A phenylalanine sits on a long helix of the target, an outer membrane protein chaperone from Betaproteobacteria, with more aromatic side chains nearby and charged ones on either flank. An 80-residue helical minibinder is modelled against this surface. No experiment stands behind what follows: structures and effects on binding are all predicted by computation.

Target sequence: MRLSGWCAMAALALALPASASFAQNRIGFVSQERIMRESAAAQRAQKKFEADFSKRQQELSKLGEHLRKLQENLERNAMTMSESERAKREREFNEANRELQRKDREFREDVNAFRNEQGSVILNRATQIVRKIAESEKLDVVLQEGQVVWFSPRIDITDKVIKALDDPKAAK

Starting binder: SDVADRISAMIIALLRMVARIERKGPDDPAQQRLKKKIIKFIKKLSSALDTDDEELFDEFQKEFFKLMFLFVMLVPPDDD

Predicted structure:
């Protein structure tokens, strides 16, 4: 009626701590593409992008079309034009080409400035949120698209990042 | 027509975006997904080249700028 069960209980108690010591690295994944496509901050930046660049893109397209028509006219009619008319068309082409190249360079420079300004704001904020999530969930590393060939949906924290980006209280 | 000329200009711009993504190589899955979306949209525009429908063009213009925005944000410029 006494004491024979205690030795078995002590041996089992000593064996259980080993199962609690199982450790594995915890990996997260975040998609920059989804942040830029789905977040409210990125959607506001997209609207600003369209507002700032739509007319300039249309102007560049019209100027490029004008240049193409001038070149086709010169090529089609070169042997039948007077010297005076050909010289006039070549001057028009050269002027339009210089204007197109100047406007295209300005457009590309301004697009790059937009990318650096708006992209940095969104991505710096997202990085701060990723750090908070990684600390809370005890993640050892968070990867992004350019760093992986494939990822499991189980490790994807992008939805949490987007939700926090769109909620100013949670971003704190 | 004027609408067809504007659609042709969109196709040319989208082809240049595809070319830049291809120069970056195949290693970024987000860029490859974007390339596929752009190519699908080029096919849609090509099938509509004979239209005069301004409402259809306005819808194309919205999609064009959405893809261009993603391109600007996800695809680094070439080293010039």
């Amino acid at each position: 009626m006494r004491l024979s069960g205690w030795c078995a209980m002590a041996a089992l108690a000593l064996a259980l701590p080993a199962s609690a010591s199982f450790a594995q690295n915890r990996i997260g994944f975040v998609s920059q593409e989804r942040i830029m496509r789905e977040s409210a901050a990125a959607q506001r930046a997209q609207k600003k992008f369209e507002a700032d660049f739509s007319k300039r893109q249309q102007e560049l397209s019209k100027l490029g079309e004008h240049l193409r028509k001038l070149q086709e006219n010169l090529e089609r009619n070169a042997m039948t034009m007077s010297e005076s008319e050909r010289a006039k068309r070549e001057r028009e082409f050269n002027e339009a080409n210089r204007e197109l190249q100047r406007k295209d360079r300005e457009f590309r420079e301004d697009v790059n400035a937009f990318r650096n300004e708006q992209g940095s704001v969104i991505l710096n904020r997202a990085t701060q949120i990723v750090r908070k999530i990684a600390e809370s969930e005890k993640l050892d590393v968070v990867l992004q698209e350019g760093q992986v060939v494939w990822f499991s949906p189980r490790i994807d924290i992008t939805d949490k990042v987007i939700k926090a980006l769109d909620d100013p209280k949670a971003a704190k | 027509s004027d609408v067809a000329d504007r659609i042709s200009a969109m196709i040319i711009a989208l082809l240049r975006m595809v070319a830049r993504i291809e120069r970056k190589g195949p290693d970024d899955p987000a860029q490859q997904r974007l390339k596929k979306k752009i190519i699908k949209f080029i096919k849609k525009l090509s099938s509509a080249l004979d239209t005069d429908d301004e409402e259809l063009f306005d819808e194309f213009q919205k999609e064009f700028f959405k893809l261009m925005f993603l391109f600007v944000m996800l695809v680094p410029p070439d080293d010039d």

Each round applies mutations to the binder and compares the result with the working design, the best one so far. Mutated residues always belong to the binder, and the partners they touch belong to the target.

What comes of p.Ala13Tyr/p.Pro29Asn/p.Lys37Tyr? Ala13 grazes the target's Gln57, Pro29 rests on Glu145, and Lys37 lies near the like-charged Arg37. The set is computed to be neutral, so the starting binder remains the working design. Tyr13 brushes Gln57 and Phe107, Asn29 still meets Glu145, and Tyr37 lies against Arg37. These edge positions seem tolerant.

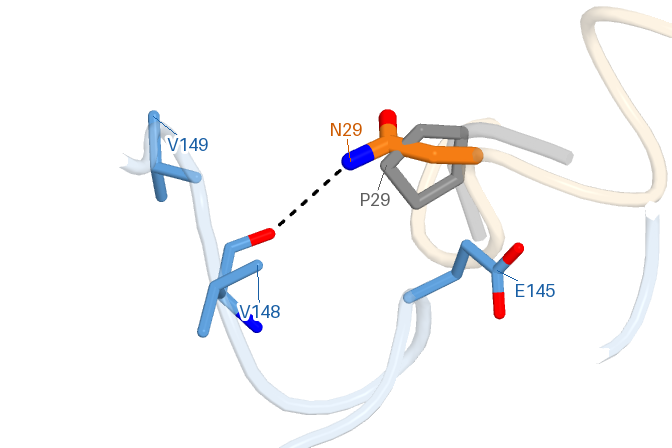
Close-up of p.Pro29Asn, with the old side chain gray, the new one orange, and target Glu145, Val148 and Val149 blue. Throughout, dashed lines are the polar contacts of just the one model drawn; the text follows the consensus of the predictions, so the two can differ.

How does p.Phe64Pro/p.Phe69His/p.Val72Ala fare on the binder's third helix? Phe64 touches the target's Gln57, and Phe69 lies against Ala45, Gln46, Phe49 and Phe114. Val72 meets Phe49, Val111 and Arg115, hydrogen bonding to the last through its backbone. The combination is computed to be strongly unfavorable, with no reliable placement of the binder. Proline may disrupt the helix, while the other mutations remove hydrophobic surface.

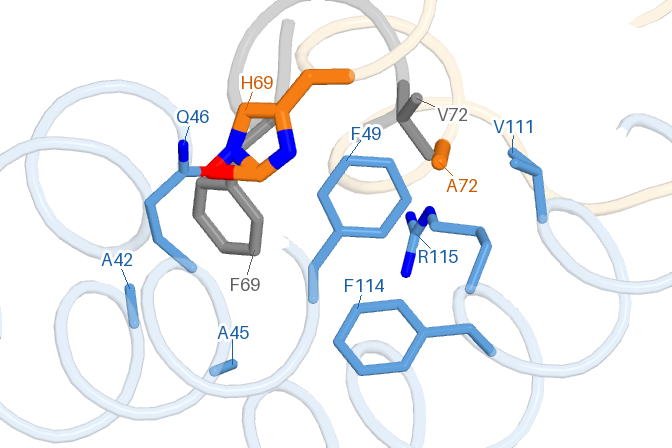
The p.Phe69His/p.Val72Ala sites, with target Phe49, Val111, Phe114 and Arg115.

What about p.Phe69Asn/p.Met73Trp? Phe69 occupies the patch around the target's Phe49, and Met73 touches Met36, Phe114 and Arg115. This pair is computed to be highly unfavorable, and the docking is again uncertain. Asparagine is probably too small and polar for the patch, and tryptophan may crowd its neighbors.

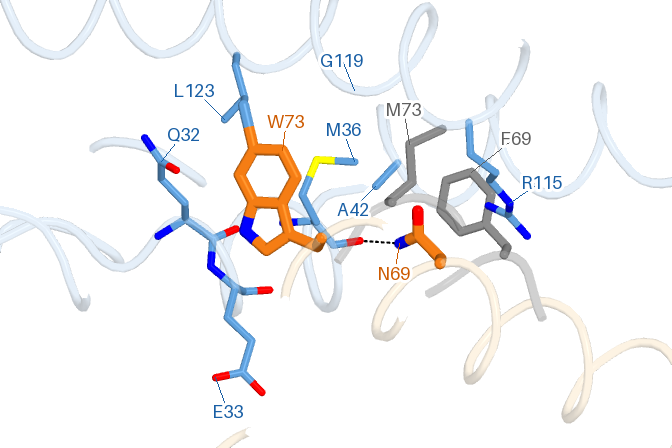
The p.Phe69Asn/p.Met73Trp sites, with target Met36, Ala42, Arg115 and Gly119.

Where does p.Lys66Phe/p.Val72Asn lead? Lys66 leans on the target's Gln46, and Val72 sits among Phe49, Val111 and Arg115. The result is computed to be very unfavorable. Phe66 adds contacts with Glu33 and Arg37, but Asn72 keeps only Val111, and the backbone hydrogen bond disappears. The binder's Phe65 also leaves Phe49, suggesting a shifted helix, perhaps because an amide suits this nonpolar spot poorly.

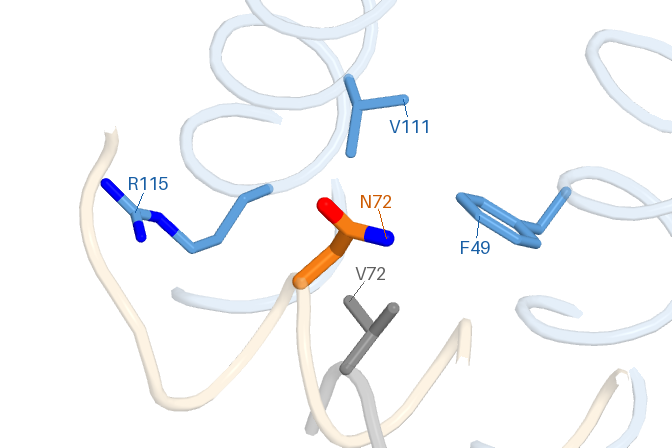
Close-up of p.Val72Asn, with target Phe49, Val111 and Arg115.

What follows from p.Asp5Gln/p.Arg33Leu/p.Gln61Asn? Asp5 is near the target's like-charged Glu65, Arg33 forms salt bridges with Glu33 and Glu145, and Gln61 skims Ser54 and Gln58. Together they are computed to be strongly unfavorable. Gln5 and Asn61 find no lasting partner, and Leu33 merely rests on Glu33. The lost salt bridges are the likeliest cause, since leucine cannot balance the acidic pair.

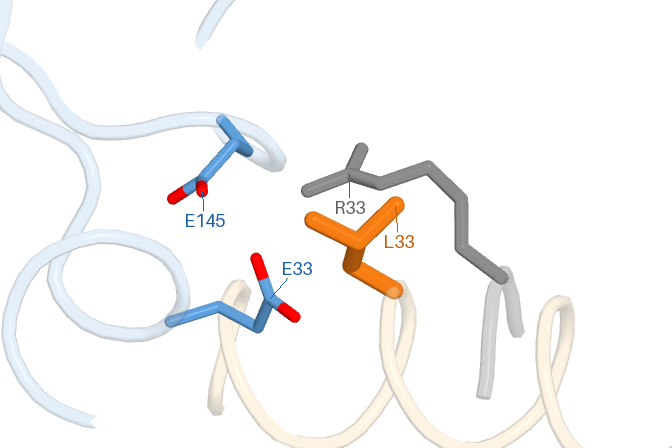
Close-up of p.Arg33Leu, with target Glu33 and Glu145.

What does p.Asp5Asn/p.Lys66Arg do? Asp5 faces the target's acidic Glu65, and Lys66 touches Gln46. The pair is computed to be neutral and is not kept. Asn5 settles against Glu65, while Arg66 only grazes Gln46. Any relief of charge repulsion is apparently small, or offset by the looser contact.

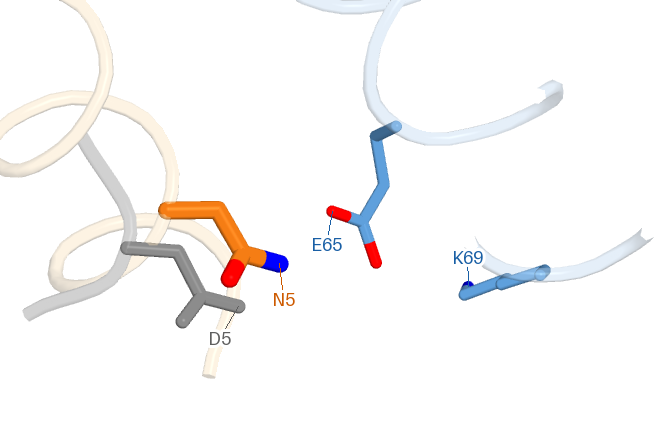
Close-up of p.Asp5Asn, with target Glu65 and Lys69.

How does the binder take p.Lys37Asn/p.Phe65Ser/p.Val75Gln? Lys37 neighbors the target's Arg37, Phe65 covers Phe49, Glu50, Ser54 and Gln57, and Val75 has no regular partner. The effect is computed to be about neutral, leaving the working design unchanged. Asn37 is out of contact, Ser65 keeps only Glu50, Gln75 brushes Arg115, and the binder's Val72 loses its hydrogen bond. New contacts may compensate: the binder's Arg6, Gln61 and Leu74 reach Lys62, Gln58 and Met36, respectively.

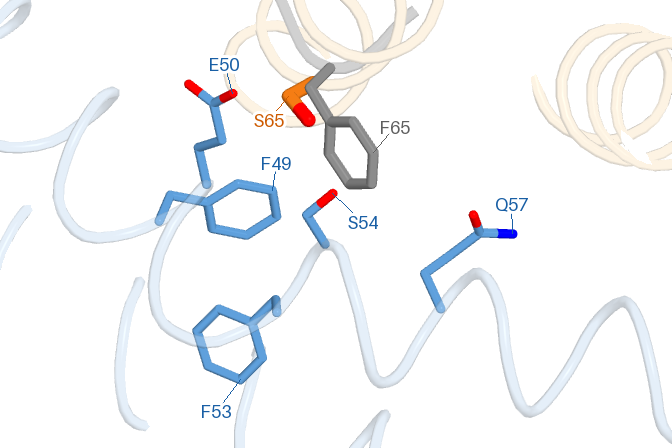
Close-up of p.Phe65Ser, with target Phe49, Glu50, Ser54 and Gln57.

What happens with p.Phe65His/p.Met68Leu? Both original residues touch the target's Phe49, and Met68 also reaches Phe107. These mutations are computed to be unfavorable. His65 hydrogen bonds to Ser54 but leaves Phe49, Leu68 falls short of Phe107, and the binder's Lys66 loses Gln46. Since serine was tolerated at 65, the shorter reach at 68 may matter more.

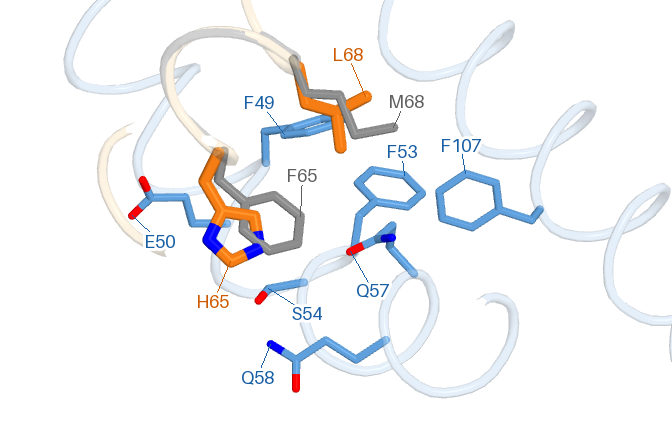
The p.Phe65His/p.Met68Leu sites, with target Phe49, Ser54 and Phe107.

What is the effect of p.Pro29Arg/p.Phe69Met? Pro29 lies on the target's Glu145, and Phe69 meets Ala45, Gln46, Phe49 and Phe114. The pair is computed to be severely unfavorable, yielding no trustworthy complex. Position 29 accepted asparagine, so suspicion falls on 69, where a flexible hydrophobic chain may be no substitute for a flat ring.

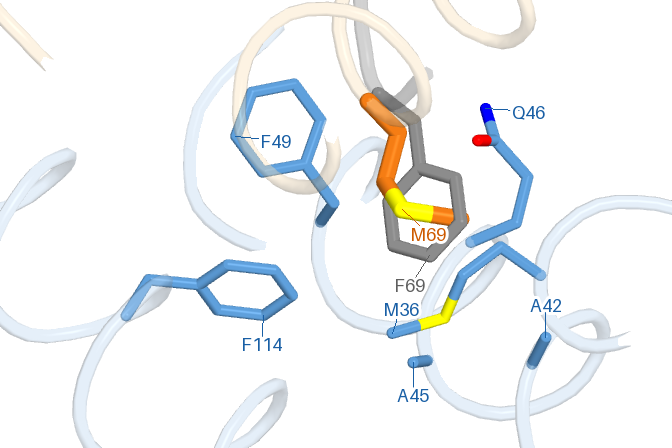
Close-up of p.Phe69Met, with target Ala45, Gln46, Phe49 and Phe114.

How does p.Val72His/p.Pro76Gln turn out? Val72 touches the target's Phe49, Val111 and Arg115, while Pro76, in a loop, skims Arg115. The change is computed to be unfavorable. Gln76 still skims Arg115, and His72 retains Phe49, Val111 and the backbone hydrogen bond. However, the binder's Met68 moves from Phe107 to Gln57, hinting that the larger ring disturbs nearby packing.

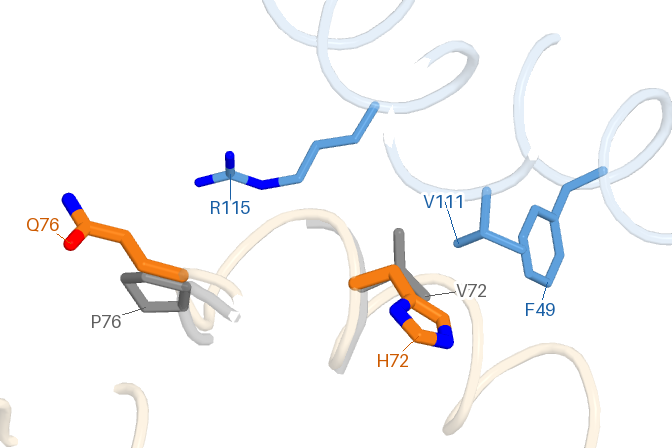
The p.Val72His/p.Pro76Gln sites, with target Phe49, Val111 and Arg115.

What does p.Gln61His/p.Phe65Met/p.Met68Phe bring? Gln61 lightly touches the target's Ser54 and Gln58, Phe65 spans Phe49 to Gln57, and Met68 meets Phe49 and Phe107. The trio is computed to be favorable and becomes the working design. His61 sits against Ser54 and Gln58 and hydrogen bonds to Gln57 and Gln58. Met65 adds Phe53, Phe68 sets a ring against Phe49 and Phe107, and the binder's Ala9 gains Glu65. Matching polar to polar and aromatic to aromatic plausibly helps, though no single mutation can be credited.

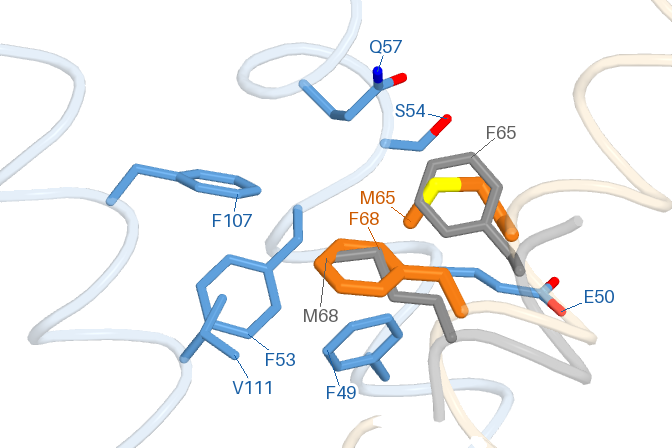
The p.Phe65Met/p.Met68Phe sites, with target Phe49, Phe53 and Phe107.

What comes of p.Asp5Ala/p.Phe64Leu? Asp5 now forms a salt bridge with the target's Lys69, and Phe64 rests on Gln57. The pair is computed to be neutral and is set aside. Ala5 just brushes Glu65, Leu64 just brushes Gln57, and the binder's Ala9 loses Glu65. These peripheral contacts appear to contribute little.

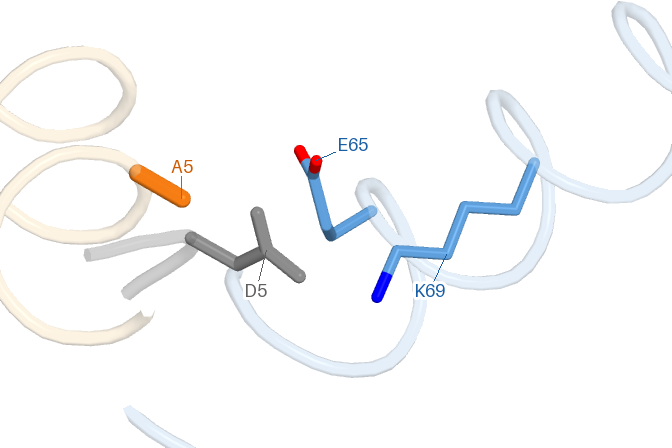
Close-up of p.Asp5Ala, with target Glu65 and Lys69.

How does p.Met10Leu/p.Ile21Val fare in the binder's first helix? Neither original residue stays in touch with the target. The mutations are computed to be favorable, and both join the working design. Leu10 grazes Gln57, while Val21 stays clear of the target. Elsewhere, the binder's Lys37 gains a salt bridge with Glu33, and its Leu74 meets Met36. Altered packing within the binder may be responsible, but the mutated residues' own contacts do not explain the gain.

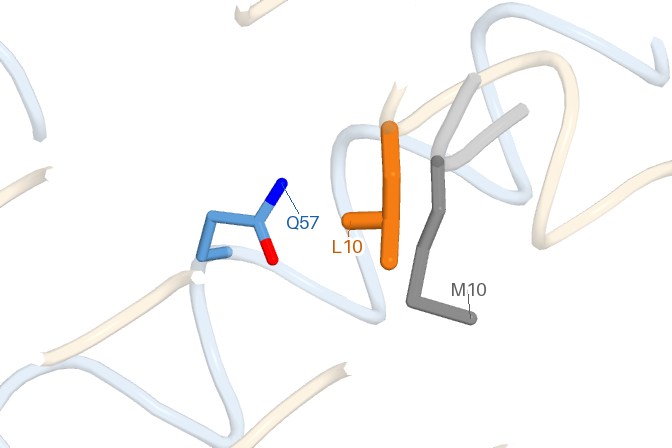
Close-up of p.Met10Leu, with target Gln57.

Where does p.Met65Leu/p.Phe69Leu take the design? Met65 runs along the target's Phe49, Glu50, Phe53, Ser54 and Gln57, and Phe69 meets Ala45, Gln46, Phe49 and Phe114. The outcome is computed to be strongly unfavorable. Leu65 holds only Glu50 and Ser54, Leu69 loses Ala45, and the binder's Val72 and Leu74 also shed contacts. Leucine is hydrophobic but probably has the wrong shape, especially at 69.

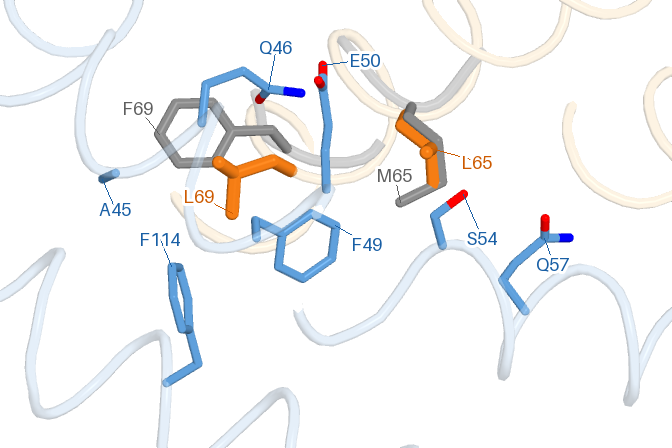
The p.Met65Leu/p.Phe69Leu sites, with target Ala45, Phe49, Glu50 and Phe114.

What about p.Phe69Ala/p.Leu74Arg? Phe69 lies by the target's Phe49 and Phe114, and Leu74 touches Gln32, Glu33 and Met36. This pair is computed to be highly unfavorable. Ala69 loses Ala45 and Phe114, and Arg74 only skims the like-charged Arg37. The binder's Pro29 and Ala30 leave Glu145, and its Asp2 replaces Asp5 in pairing with Lys69. Losing hydrophobic bulk at both positions likely unseats the helix.

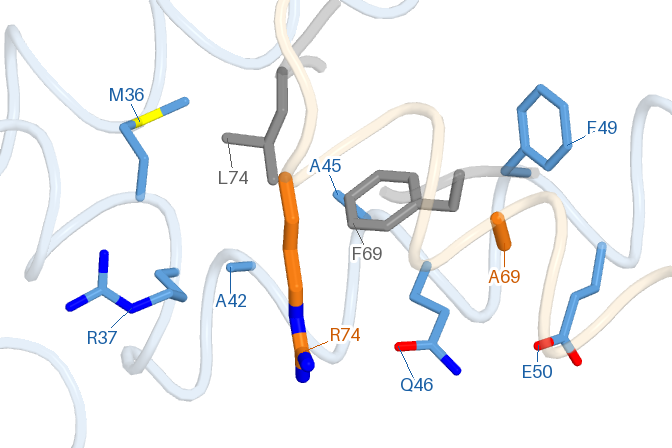
The p.Phe69Ala/p.Leu74Arg sites, with target Met36, Arg37, Gln46 and Phe49.

What follows from p.Arg6Tyr/p.Arg33Ser/p.Met65Lys? Arg6 grazes the target's Lys62, Arg33 pairs with Glu33 and Glu145, and Met65 extends from Phe49 to Gln57. The set is computed to be very unfavorable. Tyr6 and Ser33 make no lasting contact, and Lys65 keeps only Glu50. The binder's Ala30 and Lys37 also let go of their acidic partners. As with the earlier leucine at 33, the missing arginine seems a likely cause.

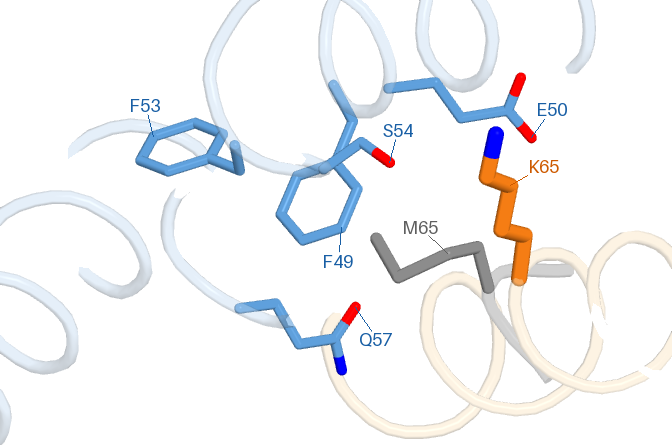
Close-up of p.Met65Lys, with target Phe49, Glu50 and Phe53.

What does p.Asp5Asn/p.Ala30Gly do? Asp5 lies between a repelling target Glu65 and an attracting Lys69, while Ala30 touches Glu33 and Glu145. The pair is computed to be neutral, so the working design stands. Asn5 brushes Glu65 and Arg68, Gly30 keeps faint contact with its partners, and the binder's Asp28 approaches the like-charged Glu145. Removing the charge at 5 may cancel an attraction and a repulsion together.

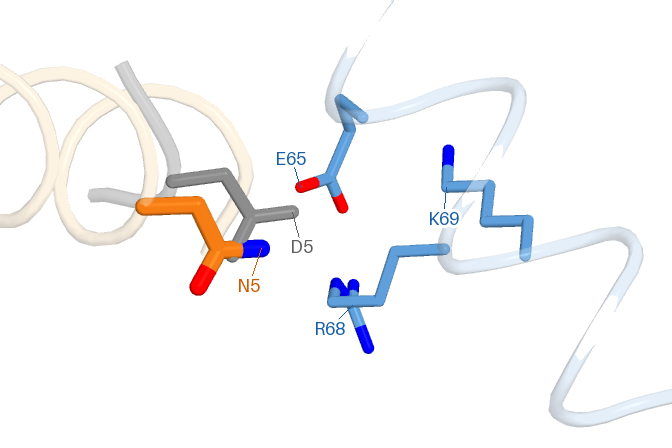
Close-up of p.Asp5Asn, with target Glu65, Arg68 and Lys69.

The best design overall carries p.Met10Leu/p.Ile21Val/p.Gln61His/p.Phe65Met/p.Met68Phe. It is computed to be favorable relative to the start, and its interface is predicted with confidence.

Final binder: SDVADRISALIIALLRMVARVERKGPDDPAQQRLKKKIIKFIKKLSSALDTDDEELFDEFHKEFMKLFFLFVMLVPPDDD

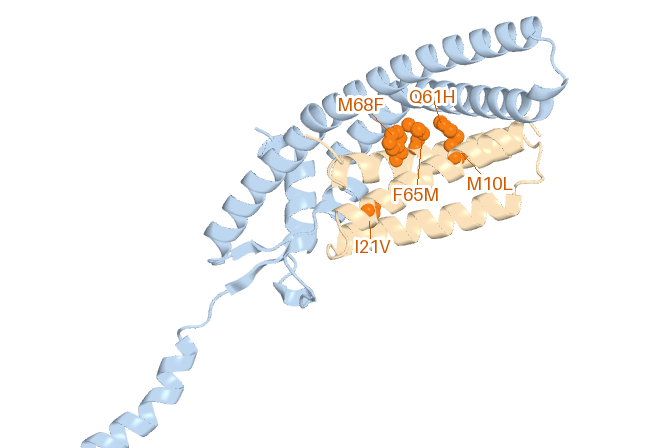
The whole final complex, with the target pale blue, the binder pale orange, and side chains that differ from the start as orange spheres.

The predictions favor a binder whose third helix lays hydrophobic side chains around the target's Phe49, Phe107, Val111 and Phe114. Binder position 69 appears to need phenylalanine: every design replacing it is computed to be strongly unfavorable, although each has other mutations too. Valine is preferred at binder position 72, with Met73 and Leu74 covering the target's Met36. The binder's His61, Met65 and Phe68 are favored as a group, offering hydrogen bonds to the target's glutamines and nonpolar surface to its phenylalanines. Leu10 and Val21 are favored together, for unclear reasons.

Away from that patch, the models favor arginine at binder position 33, facing the target's Glu33 and Glu145. Binder positions 5, 37 and 64 allow some variation. The predictions argue against smaller or polar residues at 69, alanine or polar residues at 72, loss of the charge at 33, and proline within the main contact helix.